A nanobody against an actinomycete peptidyl-prolyl cis-trans isomerase

We start with a nanobody that rests its CDR2 and CDR3 loops against the target, a peptidyl-prolyl cis-trans isomerase from Actinomycetes.

Target: MENMNVSGEFGRKPTLEFTDSTPSDELLVEVLHEGDGQVVEPGDTIHCHYLGQVWDGNVFDNSYDRGAPLSFQIGVGMVIPGWDEGLVGKRVGDRVLLSIPAELGYGERGVPQAGIPGGATLVFVTDILGVN

Starting nanobody: QLQLVETGGGLVKPGGSLRLSCVVSGFTVSDYNMAWVRQAPGKELEWVSTILPNIGRTYYEDSVRGRFTISTDNAKNTLYLQMSSLKPEDTAVYYCARFELLARNGPNWYDPWGQGTQVTVSS

Here is the predicted structure of the unmutated complex.
Amino acid sequence: MENMNVSGEFGRKPTLEFTDSTPSDELLVEVLHEGDGQVVEPGDTIHCHYLGQVWDGNVFDNSYDRGAPLSFQIGVGMVIPGWDEGLVGKRVGDRVLLSIPAELGYGERGVPQAGIPGGATLVFVTDILGVN
Amino acid sequence: QLQLVETGGGLVKPGGSLRLSCVVSGFTVSDYNMAWVRQAPGKELEWVSTILPNIGRTYYEDSVRGRFTISTDNAKNTLYLQMSSLKPEDTAVYYCARFELLARNGPNWYDPWGQGTQVTVSS
């Protein structure tokens, strides 16, 4: 991904380094590690480890430190649009890098409850562990 | 099943202090982001404070910053809200909730909820 680097292996907490404070204004999706598992389809329940960070800012959430993956139904509007759009069509075993502009994330309001400012571009690293 | 039980509410004079407790069963409190929210009579639900244990951060709504402290006791699987310098404006039912910020919209951020505990600040 342009202007940033991700360190770490599938299944382990990544570290993100930014080389520029200016993110893209579009959804960017990159597969950092390719899996060979089942393709994720809309309506599937998927199980993920993830880390979320404001572009060139603070980490605001991660599942690796709590030791429990997130399980949810993808592609049906249960999660922020950038996840639905970025993860459908990926495979179990993929590590996916998402750069999510505010309009596909938390908008101009942000999330003061989690220290996410308005207009923030979000970066996620998401490991797709399984599908039910 | 998942259960959150708030206690510690009551009647207190302005300037007083209370500690609210939220005993959690069905999940480990330190594994999740947790929140306190409140609702005054005739008002909309208002966020008060959030604790995000996996990143070591706490956040507060502006009107309570410096007066309220959110914390956990992991051995007791319990979330706390220490309230001091209480004002009549703090009168509300206080709820604890699990906080999931990946949910698409704000009402779905808080699931599950407790039943609430009444705090009344009056002379």

Numbering is sequential along each chain and follows no antibody convention. In CDR3, binder L102 sits in a hydrophobic pocket of target Y50, I80, W83 and F124, flanked by binder L101 and R104. CDR2 lies along target residues 59 to 62 and the loop around Q113. All structures and effects here come from computational modelling and scoring of the interface, not from experiment. We compare each mutant with the parent, the best design so far, and mutations always refer to the nanobody.

1. L52G+E100L ranks worse than the parent. Binder L52 normally touches target A114, while binder E100 sits near the like charge of target D61. Losing the leucine may outweigh any relief of repulsion, but the mutant cannot be placed reliably, so the cause is uncertain.

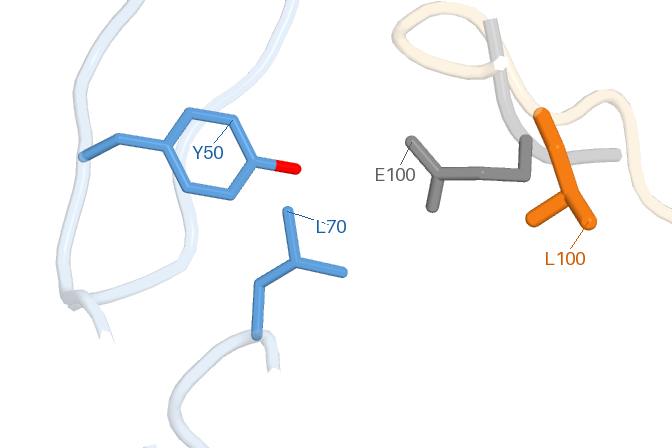
E100L beside target Y50 and L70, with the old side chain gray, the new one orange and target residues blue. Dashes in these pictures mark polar contacts in a single prediction; the text counts only contacts that most of the models share.

2. N33H+L101F is predicted to be very harmful. In the parent, N33 grazes target D61, and binder L101 lies against target F60 and Y106. The larger rings may not fit, although there is no trustworthy pose to check.

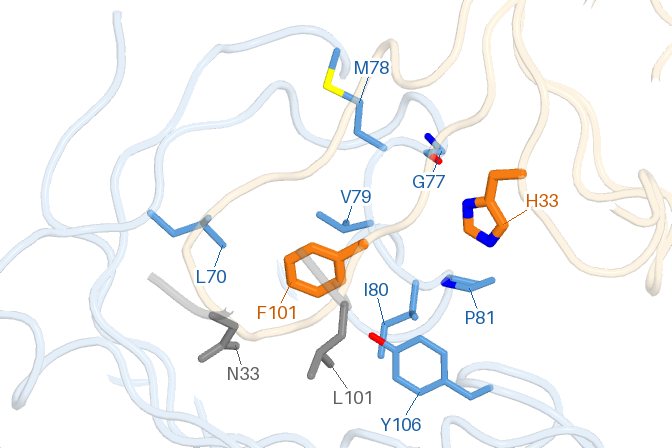
N33H+L101F, with target L70, G77 to P81, and Y106.

3. L101P is inferior by the score. Leucine contacts target F60 and Y106 and hydrogen-bonds to Y106 through its backbone, whereas proline only brushes target D61. Proline's short reach and missing amide hydrogen probably both matter, even though binder L102 takes over a bond to Y106.

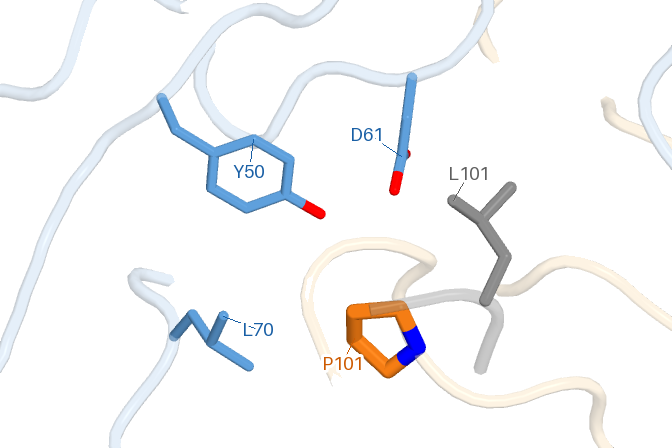
L101P near target Y50, D61 and L70, with the old binder laid onto the new pose.

4. With N33L+F99W, predicted binding is much weaker. The parent's F99 leans on target Q113, and its N33 is close to target D61. Extra bulk or lost polarity could be responsible, but the modelled placement is too uncertain to say.

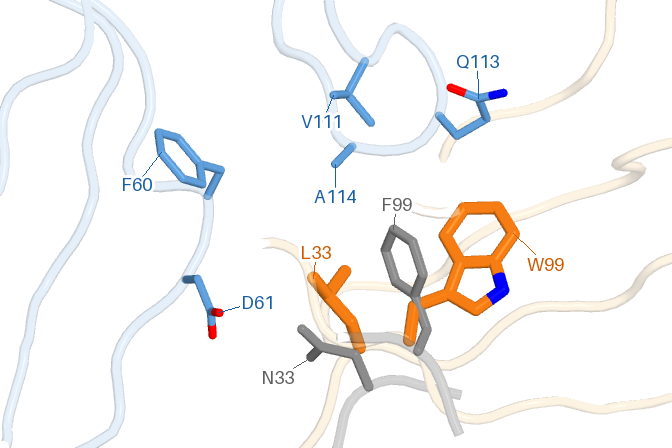
N33L+F99W, with target F60, D61 and Q113.

5. I55V is predicted to be beneficial. The shorter valine keeps isoleucine's contacts with target V59 and F60 and adds D61, while binder R57 gains a hydrogen bond to the V59 backbone. CDR2 seems to settle more comfortably, despite losing the bond from its N54 to target D61. This mutant becomes the parent.

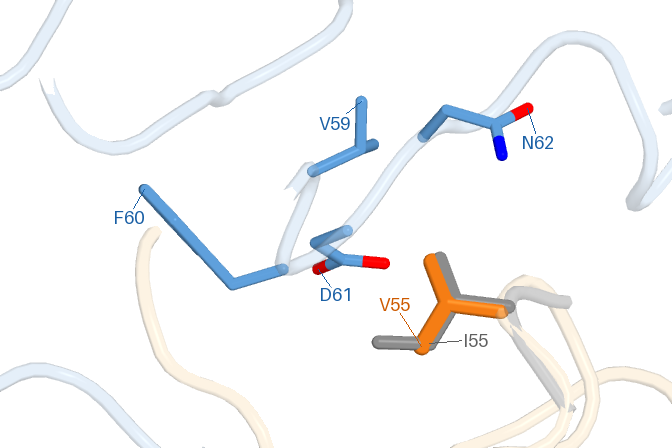
I55V beside target V59, F60, D61 and N62.

6. S30G+N54G ranks better. Binder position 30 has no stable target contact before or after. G54 keeps its backbone hydrogen bond to target N62 but loses asparagine's additional bond there. Meanwhile binder D31 reaches target R66 and A68, and binder P53 meets R66. Removing a side chain may let the loops approach, though neither mutation is tested alone. Both are carried forward.

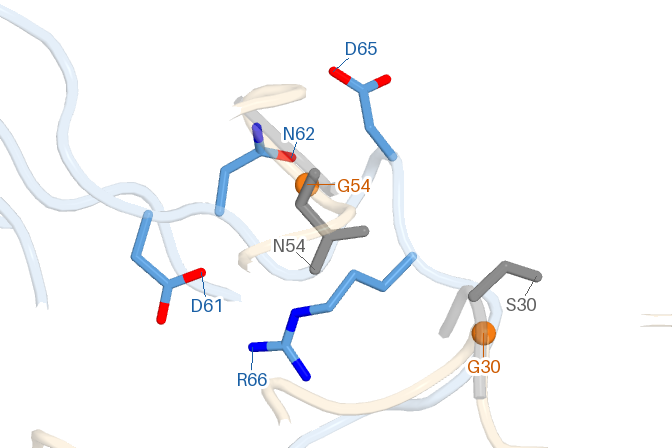
S30G+N54G, with target D61, N62, D65 and R66.

7. G54E is predicted to be strongly deleterious. Glutamate reaches target R66 but brings its negative charge near target D65, and binder D31 loses its hold on target R66 and A68. Repulsion and crowding are both plausible.

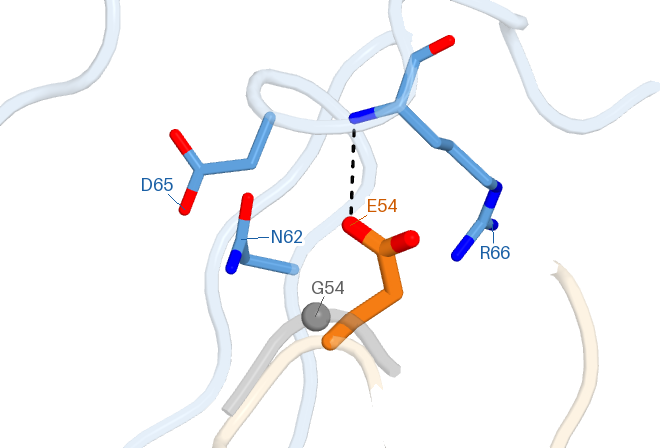
G54E beside target N62, D65 and R66.

8. Predicted binding is weaker for W109P. Tryptophan's broad ring rests against target V111 and Q113, while proline makes no lasting contact. Losing that cover over the target loop is the likely cost.

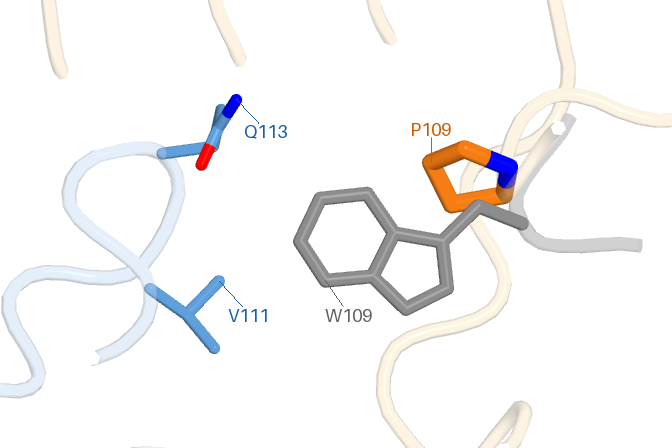
W109P beside target V111 and Q113.

9. R104G ranks far worse. Arginine lies along target G77, V79 and P81, with a main-chain hydrogen bond to M78. Glycine loses all of this and bonds to target D61 in a shifted pose, suggesting that the long side chain helps position CDR3.

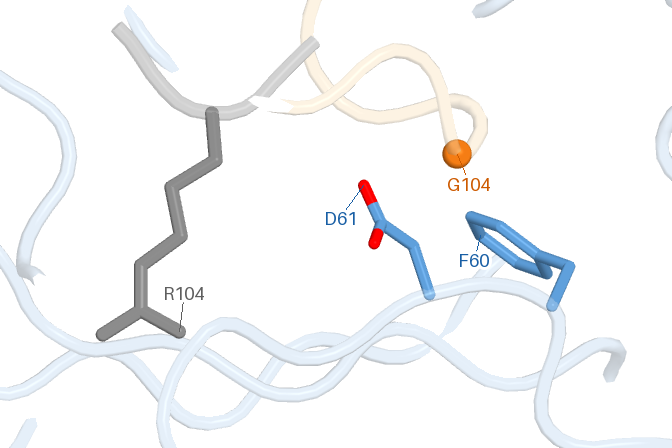
R104G near target F60 and D61, with the old binder laid onto the new pose.

10. R104L is also far inferior by the score. Leucine retains the main-chain bond to target M78 and the contact with P81, but misses G77 and V79. The backbone bond is apparently insufficient without arginine's reach along this loop.

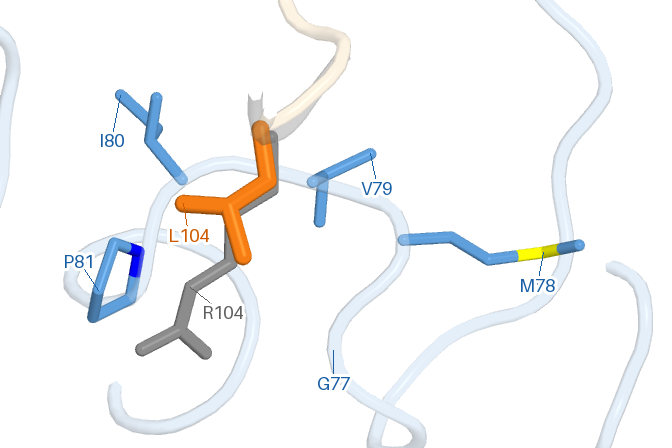
R104L beside target G77 to P81.

11. N33H+T50Q is predicted to be very harmful. Glutamine preserves threonine's interactions with target Q113, although binder F99 and W109 lose touch with that residue. Histidine trades the hydrogen bond that N33 now makes to target D61 for one to the F60 backbone and a contact with A114. Either larger side chain could be disturbing its neighbours.

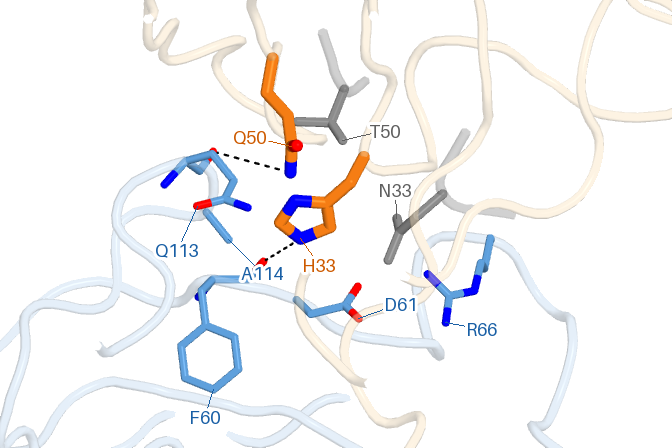
N33H+T50Q, with target F60, D61, Q113 and A114.

12. D31Q is predicted to be helpful. Glutamine keeps the backbone hydrogen bond to target R66 and the contact with A68. It also lies against R66 and bonds to the backbone of G67. Its extra length and hydrogen-donating amide probably suit this stretch of the target. D31Q joins the parent.

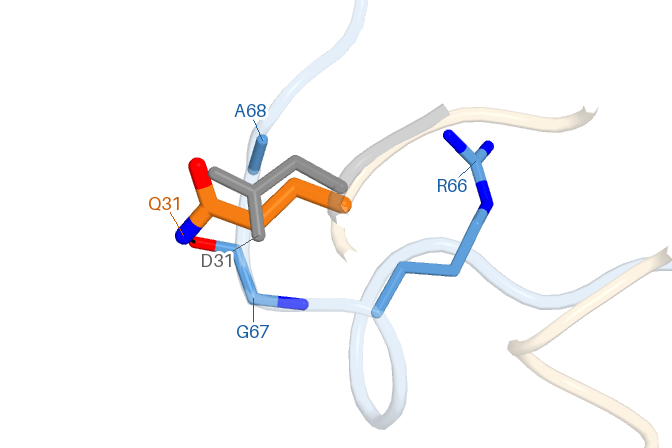
D31Q beside target R66, G67 and A68.

13. V55S+L101I ranks far worse. Serine gives up valine's contacts with target V59, F60 and D61. Isoleucine keeps leucine's partners and adds target V111 and I116, while CDR1 slips off target G67 and A68. Lost hydrophobic contact at binder position 55 is a reasonable suspect, but we cannot separate the mutations.

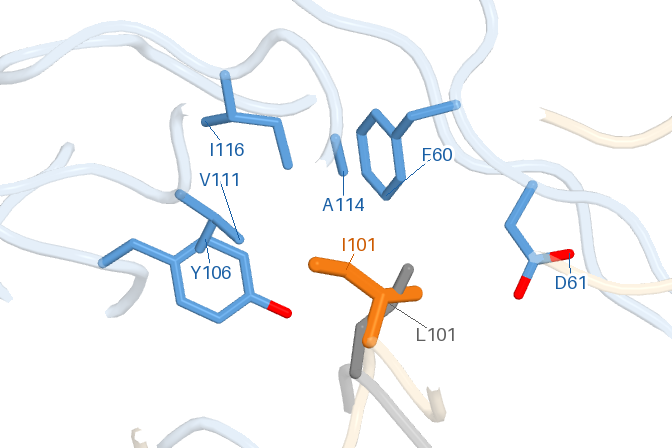
L101I among target F60, D61, Y106, V111 and I116.

14. For L102K+R104V, predicted binding is much weaker. Of leucine's pocket contacts, lysine retains only target L70. Valine leaves arginine's site around target M78 and bonds through its backbone to Y106 as the pose shifts. A charge is presumably unwelcome in that pocket, though replacing R104 is already costly in other mutants.

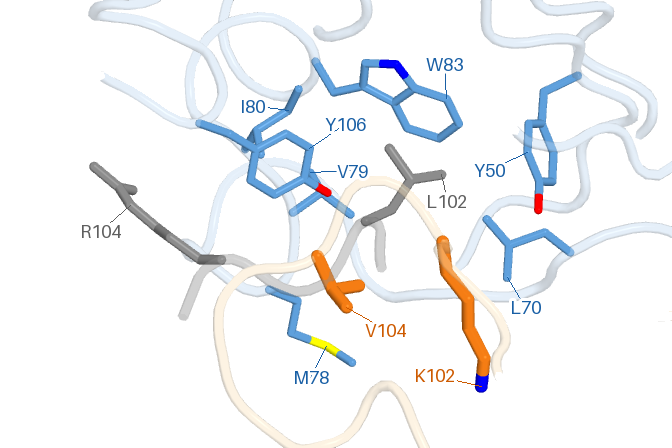
L102K+R104V, with target L70, M78, I80, W83 and Y106.

15. G54D is predicted to be strongly deleterious. Aspartate forms a salt bridge with target R66, but sits near the like charge of target D61, and binder Q31 loses its hydrogen bonds to target R66 and G67. As with glutamate, an acidic side chain here seems to cost more than its new contacts return.

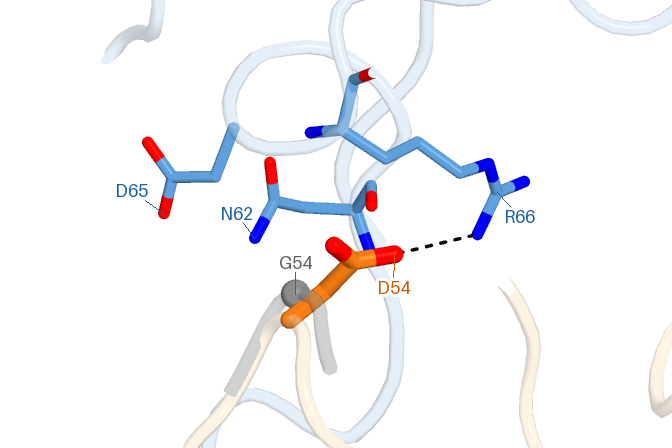
G54D beside target N62, D65 and R66.

16. L102W is far inferior by the score. Tryptophan still touches target L70 and W83 and adds F72 and V79, but loses Y50, I80 and F124, along with the main-chain bond to I80. It is probably too large to sit as leucine does.

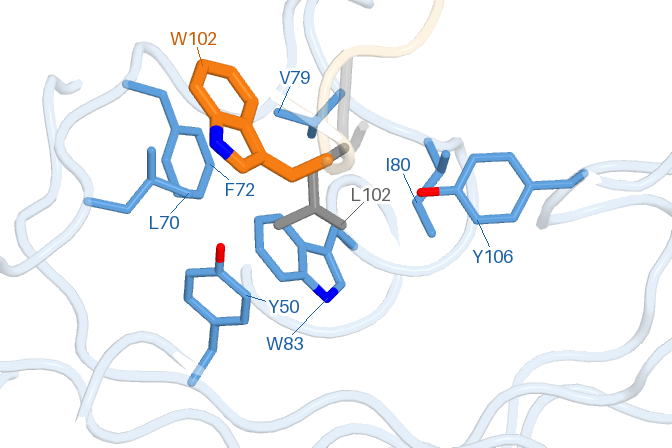
L102W among target Y50, L70, F72, V79, I80 and W83.

The best design of the series is therefore S30G+D31Q+N54G+I55V. It ranks far better than the start, and its interface is predicted with confidence.

Final nanobody: QLQLVETGGGLVKPGGSLRLSCVVSGFTVGQYNMAWVRQAPGKELEWVSTILPGVGRTYYEDSVRGRFTISTDNAKNTLYLQMSSLKPEDTAVYYCARFELLARNGPNWYDPWGQGTQVTVSS

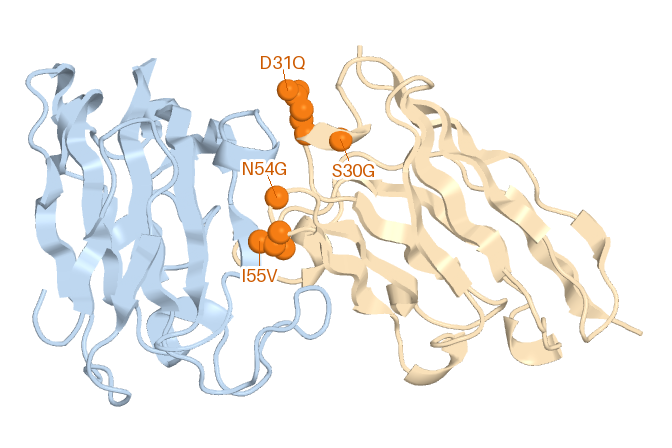
The whole final complex, with the target pale blue, the binder pale orange and side chains that differ from the start as orange spheres.

So what does this target want from a binder? In CDR3, the predictions favor leucine at 102, filling the hydrophobic pocket and pairing with the backbone of target I80. They favor leucine at 101 against target F60 and Y106, arginine at 104 along target G77 to P81, and tryptophan at 109 over target V111 and Q113.

In the other loops, they favor a compact hydrophobic valine at 55, glycine at 54, and glutamine at 31 to reach target R66 to A68. The best design also keeps asparagine at 33, bonded to target D61, and its own T50, L52 and F99 against target Q113 and A114, though these are only varied in double mutants.

The predictions argue against acids at binder position 54, proline at 101 or 109, shorter side chains at 104, and a bulky ring or possibly a charge at 102. Above all, they favor new contacts that leave the pocket and the neighbouring loops in place.